# A helical minibinder against TadD

The starting design, a 94-residue minibinder, laid its first and third helices against a mostly helical surface of the Flp pilus assembly protein TadD from Actinoplanes campanulatus. All structures and binding effects described here came from computation, not measurement.

Target sequence: MRFERHGDPSDLEEAIATGRRVVADSPVDHPDRATILANLGCALHSHAELDEAVTVHEQAVRATPPDDPDLAGRLTDLGGAFIARFQLTGARGDLRTAVRVLRKATR

Starting design: EKEKEKEKEKEKADDKYFKKLLKQIEALSKFISKRYPGVPSDPDDPDDPYGQAKKLLKSLKEKGGSKDEGLEALLLFLEAFEELEEKEEKKKKQ

Predicted starting complex, target first:
């Protein structure tokens, strides 16, 4: 049994393809939808697919109830994706959004 | 035993989260340094978010910290960058 699957670009690409398929096949009210989206967003971020990572993390946050203990982590991941996109593109709107999102995560 | 395992799994997740956050903070600190070399900062000035952010980052690297402290450091660096960008924008318009 393998405990680690990171470091190989083809493994990351396969995880992204699988995650996209699972999201597409899952109903919007699926009880694990927020987790599926969050995992996909992290893989996209690691693969530098930053536009899609932001979109998917936004969906994960939206799918997370306001009192869910996972919400802070999902907001932090979203903020990280905005920072990464800002660092790559210089889009200052992403920096401002990251600050707003991360302040929500600290509450 | 189930409860102990759940609690240990949460501790691992929180530690992983803090380490991820610390990498983001270090990357942003390096980005700001490169973009604005030689910008003075005072870690003891409460009105200097760049100085405060550097002080907190140093403490987190040496002693560790909570995810909340990591988020605070990250927010301070983002605030510092926004201030530096605003000042640079005003210079270019003059």
């Amino acid at each position: 049994m393998r405990f680690e699957r990171h470091g190989d670009p083809s493994d990351l690409e396969e995880a992204i393809a699988t995650g996209r398929r699972v999201v597409a096949d899952s109903p919007v009210d699926h009880p694990d939808r927020a987790t599926i989206l969050a995992n996909l967003g992290c893989a996209l971020h690691s693969h530098a697919e930053l536009d899609e990572a932001v979109t998917v993390h936004e969906q994960a946050v939206r799918a997370t109830p306001p009192d869910d203990p996972d919400l802070a982590g999902r907001l932090t991941d979203l903020g990280g994706a905005f920072i990464a996109r800002f660092q790559l593109t210089g889009a200052r709107g992403d920096l401002r959004t990251a600050v707003r999102v991360l302040r929500k995560a600290t509450r | 035993e189930k409860e102990k395992e759940k609690e240990k799994e949460k501790e691992k997740a929180d530690d992983k989260y803090f380490k991820k956050l610390l990498k983001q903070i270090e990357a942003l600190s390096k980005f700001i340094s490169k973009r604005y070399p030689g910008v003075p900062s005072d870690p003891d000035d409460p009105d200097d978010p760049y100085g405060q952010a550097k002080k907190l980052l140093k403490s987190l690297k040496e002693k560790g910290g909570s995810k909340d402290e990591g988020l605070e450091a990250l927010l301070l660096f983002l605030e510092a960058f926004e201030e530096l960008e605003e000042k640079e924008e005003k210079k270019k318009k003059q």

On binder helix 1, Y17 rested on target G73 and T76, K20 formed a salt bridge with target D77, and F31 met target F86. Helix 3 set L71, L74, L75, L78 and F81 against a largely nonpolar strip including target I83, F86, L95, V99 and L102. Its E85 and E89 paired with target R92.

Each variant was made from the incumbent, the best design so far, and compared with it. Mutations always refer to the binder.

## The helix 3 glutamates and the rim near target Q87

E79G removed a glutamate that had no steady target contact. The variant was predicted to bind about as well as the start and was not kept. Glycine made no contact either, and binder L78 lost its packing on target L95, apparently at little cost.

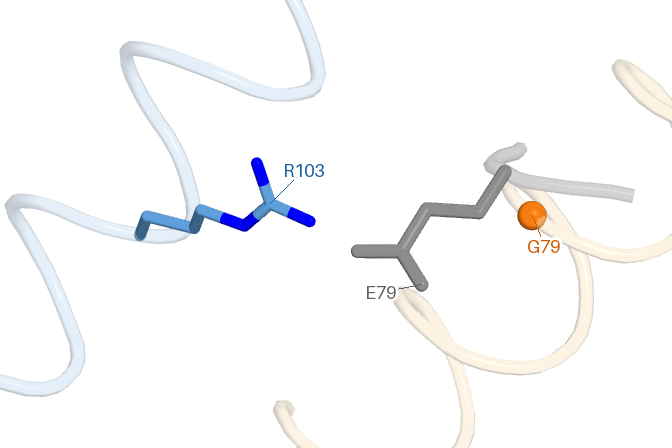
E79G near target R103, with the old side chain in gray, the new one in orange and target residues in blue. These views use one predicted model apiece and draw its polar contacts as dashes; only those that persist from model to model count as bonds in the text.

A27V+E85K+E89V changed an alanine that grazed target Q87 and both glutamates paired with target R92. Predicted binding was worse, and no reliable pose emerged. Removing both acids and putting a lysine beside the arginine may have created repulsion, though no mutation was isolated.

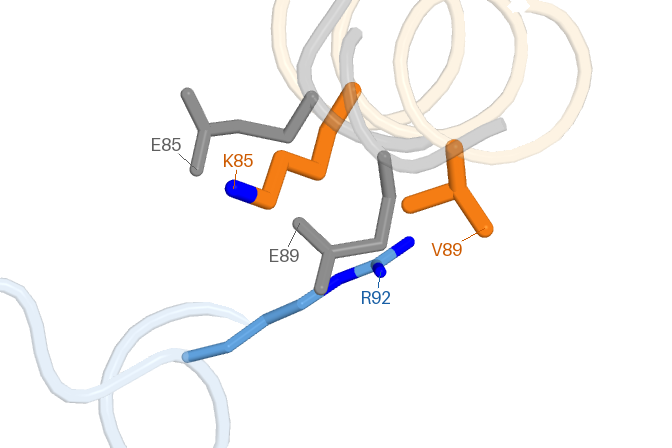
E85K and E89V beside target R92.

F31Y+E89D altered the ring on target F86 and shortened an acid paired with target R92. Predicted binding hardly moved, so the incumbent stayed. Tyrosine packed on target F86 and Q87, and aspartate kept the salt bridge, as might be expected of conservative changes.

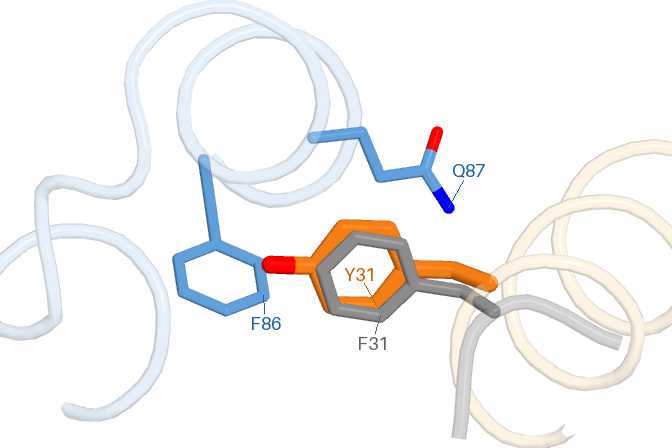
F31Y with target F86 and Q87.

E89L took the charge from that same partner of target R92. This variant, too, was predicted to bind about the same and was set aside. Leucine only brushed the arginine, and binder R35 came close to its like charge. The bridge from position 89 therefore seemed dispensable, at least with E85 present.

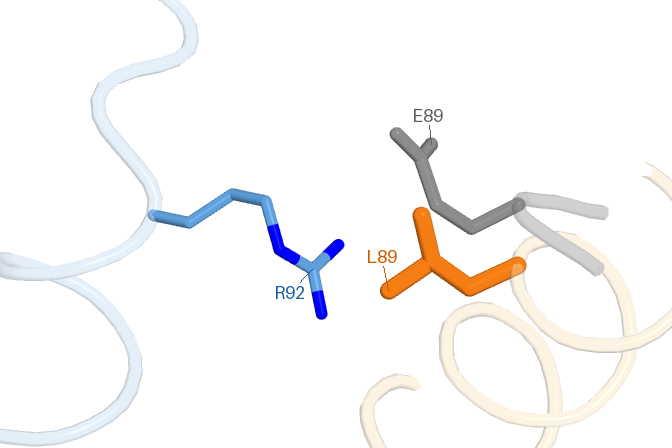
E89L next to target R92.

F31H+L71M replaced the ring on target F86 and a leucine on target A105 and T106. The prediction was essentially unchanged, as was the incumbent. Histidine packed on target Q87 instead, while the flexible methionine reached target T76, L102 and T106, perhaps trading old contacts for comparable ones.

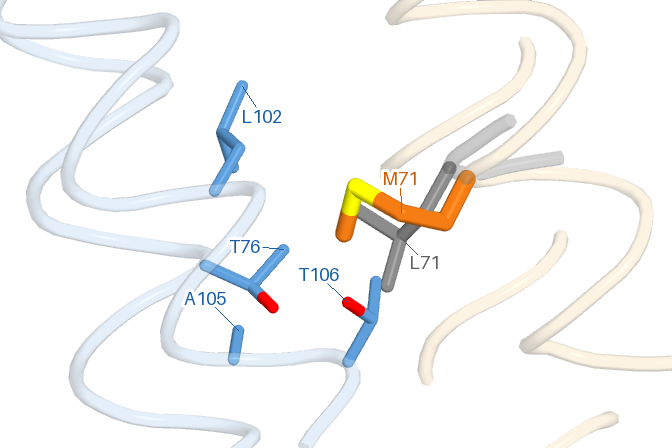
L71M among target T76, L102, A105 and T106.

A13K+K67L+E85L changed two residues without steady contacts, plus a glutamate that both packed and paired with target R92. The variant was predicted to bind better and became the incumbent. K13 formed a salt bridge with target D70, L67 grazed target A72, and binder Y17 gained packing on target D77. L85 still lay against target R92, whose long side chain offers nonpolar surface. The new charge pair and the leucine were both plausible contributors, but their shares could not be separated.

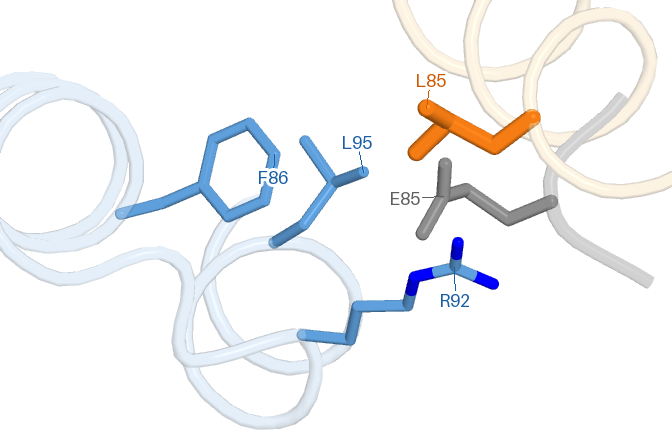
E85L with target F86, R92 and L95.

## The middle of the two helices

L28V shortened a leucine that packed on target Q87 in the new incumbent. It was predicted to bind far worse, with no dependable pose. Valine has less reach and suits helices less well, so it may have weakened the contact or the helix supporting it.

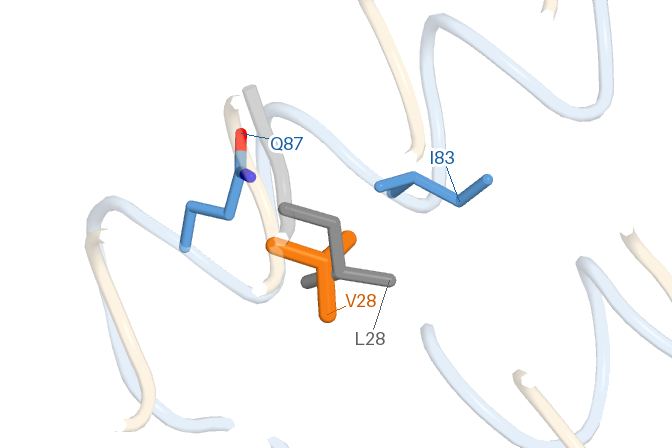
L28V near target I83 and Q87.

L28G+E79Y removed that leucine's side chain and replaced a glutamate now paired with target R103. Again the prediction was far worse and the pose uncertain. Given the valine result, losing L28 could have been enough, although the tyrosine's effect remained unknown.

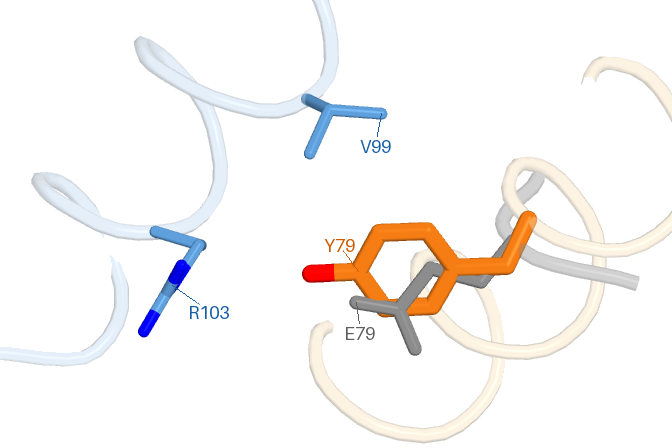
E79Y near target V99 and R103.

F31E+E82Y exchanged a ring now resting on target Q87 and a glutamate packed on target L95. The pair was predicted to bind worse. Y82 kept the L95 contact and added packing and a hydrogen bond to target R96, but E31 scarcely reached target Q87. Losing the ring may have outweighed those additions.

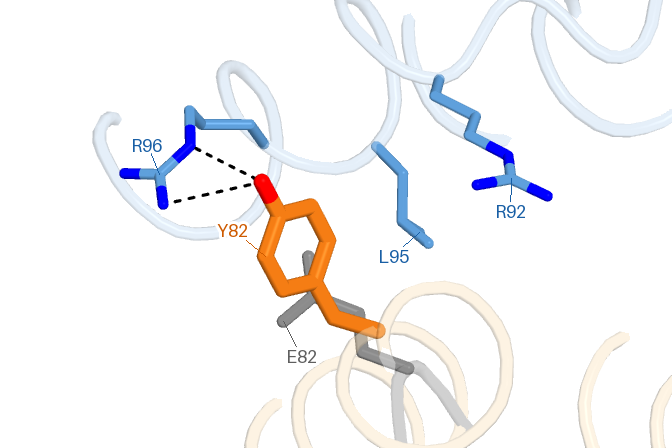
E82Y with target R92, L95 and R96.

Q24D+D68E changed a glutamine that packed on target G80 and hydrogen-bonded to its backbone, and an aspartate that skimmed target T106. Binding was predicted to worsen. E68 packed on target T106 and binder L28 gained target F86, but D24 held no steady contact. Binder Y17, L21 and L74 lost packing on target D77, T76 and I83, respectively. Aspartate was probably a poor substitute, being shorter and lacking glutamine's hydrogen-bond donor.

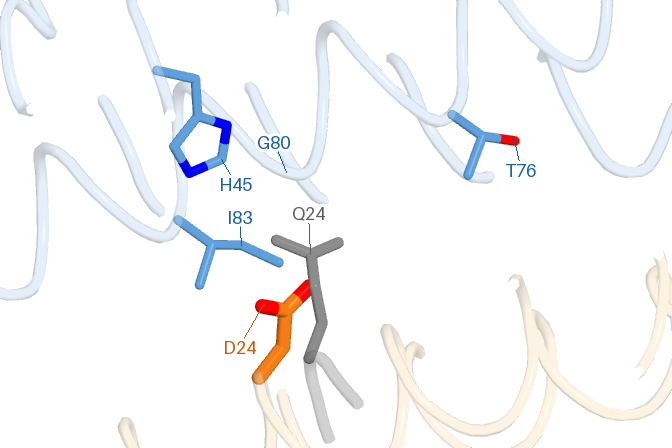
Q24D near target H45, T76, G80 and I83.

Y17F+F31R+E79K altered a tyrosine that lay on target G73 and D77 and hydrogen-bonded to the latter, the ring on target Q87, and the acid paired with target R103. The variant was predicted to bind far worse, and its placement was unreliable. The missing hydroxyl, the lost ring and a lysine facing an arginine could each have contributed.

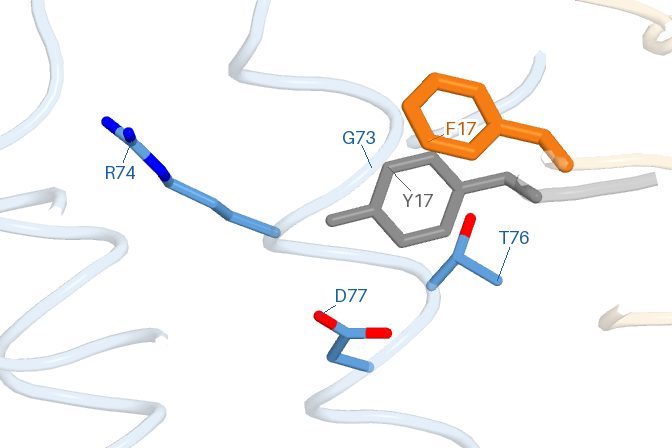
Y17F with target G73, R74, T76 and D77.

L78F enlarged a leucine seated on target I83 and V99. Predicted binding was worse, and the binder shifted. Phenylalanine lay on target L95 and R96 instead. Binder Y17, L21 and L28 found new partners, while packing on target D77, T76 and A105 was lost. The ring was probably too bulky for the leucine's seat.

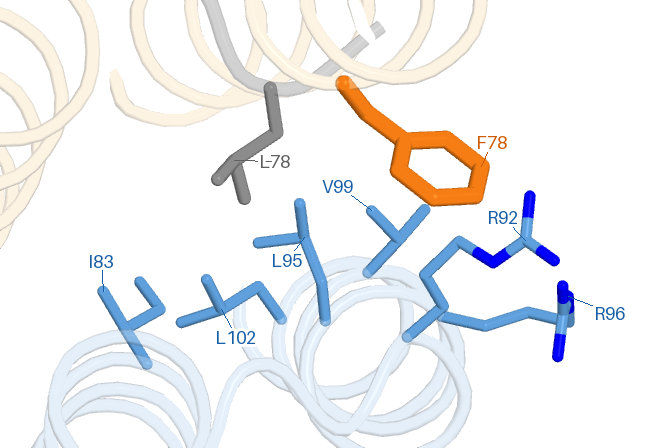
L78F among target I83, R92, L95, R96, V99 and L102.

## Around target F86 and Q87, and the nonpolar strip

A27N+L28Y changed the alanine grazing target Q87 and the leucine packed on it. This combination was predicted to bind worse. N27 still made only a glancing contact, whereas Y28 packed on target I83, F86 and Q87. That broader contact did not explain the decline, though the result fitted a preference for leucine's size and shape.

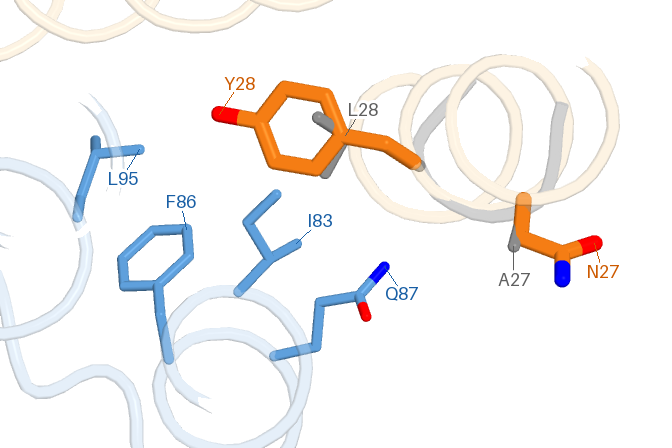
L28Y and A27N with target I83, F86, Q87 and L95.

A27S+F31W replaced the same alanine and the phenylalanine on target Q87. Predicted to bind better, this variant took over as incumbent. S27 hydrogen-bonded to target Q87, including through a backbone interaction. W31 covered target F86 and Q87 and hydrogen-bonded to the Q87 backbone. A small hydroxyl and a broad ring with an NH donor seemed to suit this partly polar rim, though neither was tested alone.

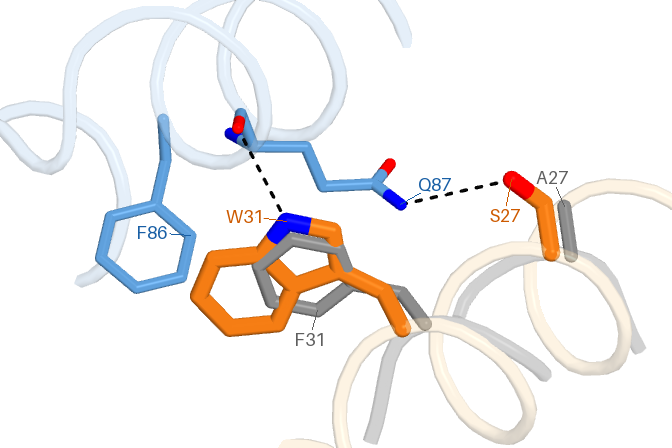
F31W and A27S against target F86 and Q87.

S27F+E89Y put rings in place of that hydrogen-bonding serine and the glutamate paired with target R92. The prediction came out worse. Each ring barely reached the old partner, and binder Y17 lost packing on target T76. Since E89L had been tolerated earlier, losing the serine's bonds was the likelier cause.

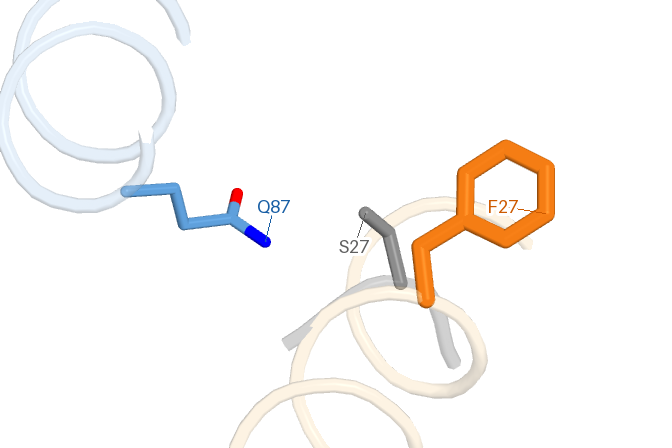
S27F beside target Q87.

L21F+L75A+E82K changed a leucine on target T76, another spanning target V99, L102 and R103, and the glutamate on target L95. Binding was predicted to be far worse. F21 had no steady contact, A75 kept only target R103, and K82 lay against the positively charged target R96. Binder Y17 and L74 also lost packing. Stripping away nonpolar contact probably mattered, but the blame could not be assigned to one mutation.

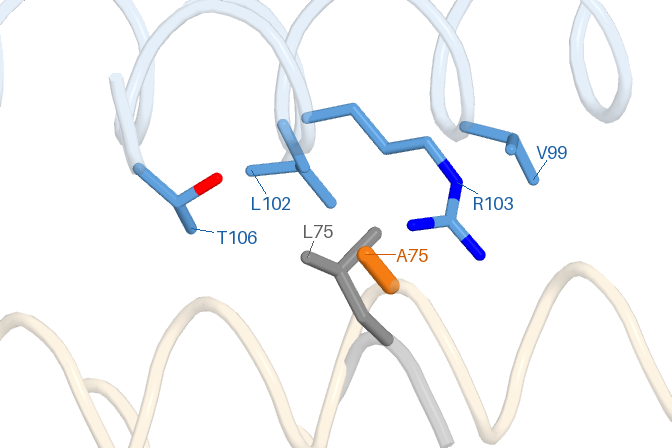
L75A with target V99, L102, R103 and T106.

## The margins of the interface

I32L changed a helix 1 residue with no steady target contact. The variant was predicted to bind better and became the incumbent. L32 made no steady contact either. Elsewhere, binder Y17 gained a hydrogen bond to the target G73 backbone and L67 packed on target A72, while L21 and L74 lost packing and E79 lost its salt bridge. These mixed changes offered no clear explanation, and the effect may have come through the binder's own fold.

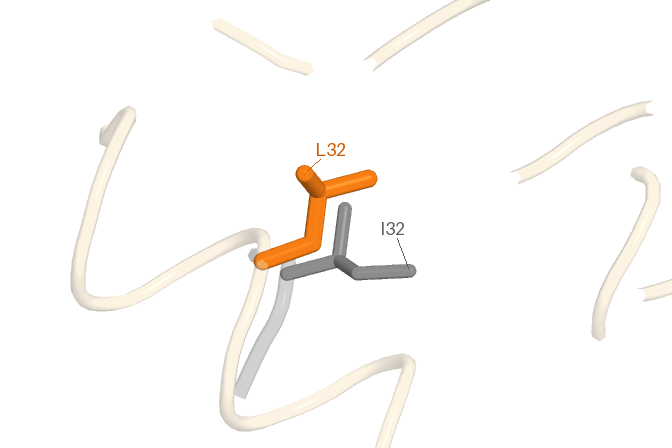
I32L, with no target residue close enough to be drawn.

P43E+D68L replaced a loop proline without steady target contact and an aspartate that skimmed target A105 and T106. Predicted binding was better, and both mutations were kept. E43 stayed out of contact, L68 packed on target T106, and binder L21 regained target T76. The previous variant's new Y17 and L67 contacts disappeared, as did the backbone bond involving S27. Leucine plausibly extended the nonpolar face, although the loop change might also have helped.

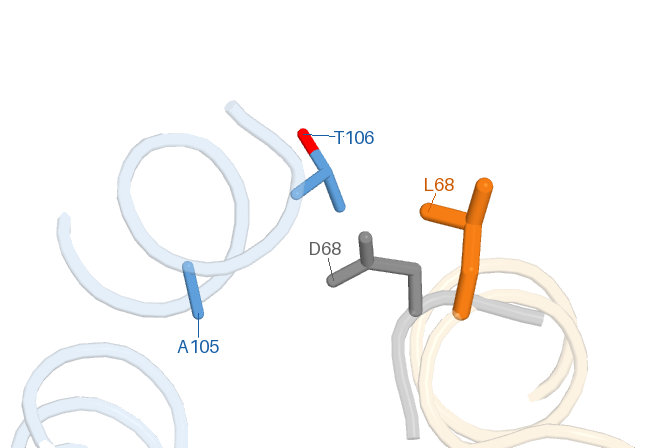
D68L beside target A105 and T106.

## The whole interface

The best design carried A13K+A27S+F31W+I32L+P43E+K67L+D68L+E85L. It was predicted to bind far better than the start, with a confidently modelled interface.

Final design: EKEKEKEKEKEKKDDKYFKKLLKQIESLSKWLSKRYPGVPSDEDDPDDPYGQAKKLLKSLKEKGGSLLEGLEALLLFLEAFEELLEKEEKKKKQ

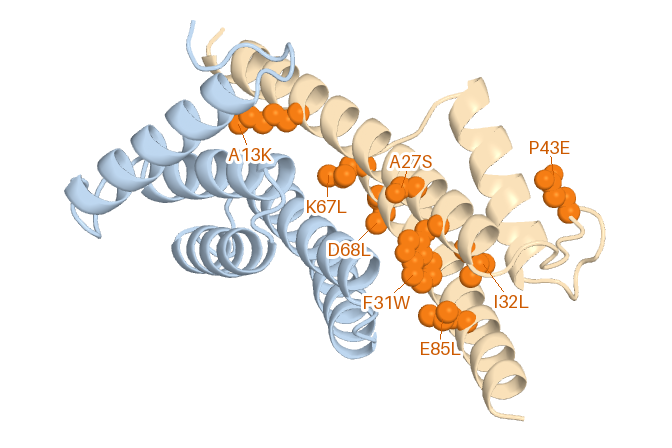
The final complex, with the target in pale blue, the binder in pale orange and side chains that differ from the start as orange spheres.

Along binder helix 1, the predictions favored lysines at 13 and 20 opposite target D70 and D77, tyrosine at 17 bonding to target D77, leucine at 21 on target T76, and glutamine at 24. Leucine was the favored fit at 28, against target I83, F86 and Q87. Beside it, a small hydrogen-bonding residue at 27 and an aromatic at 31 suited target Q87, with serine and tryptophan the best pair tried.

On binder helix 3, they favored leucines at 68, 71, 74, 75 and 78 over the strip from target V99 to T106, with F81 on target F86 and L95 and leucine at 85 against target F86 and R92. Position 89 could pair with that arginine but tolerated leucine.

The clearest changes to avoid, each tested alone, were valine at 28 and phenylalanine at 78. Combined mutations also argued against charge at 31, aspartate at 24, a bulky residue at 27, alanine at 75, and lysines facing the target's arginines.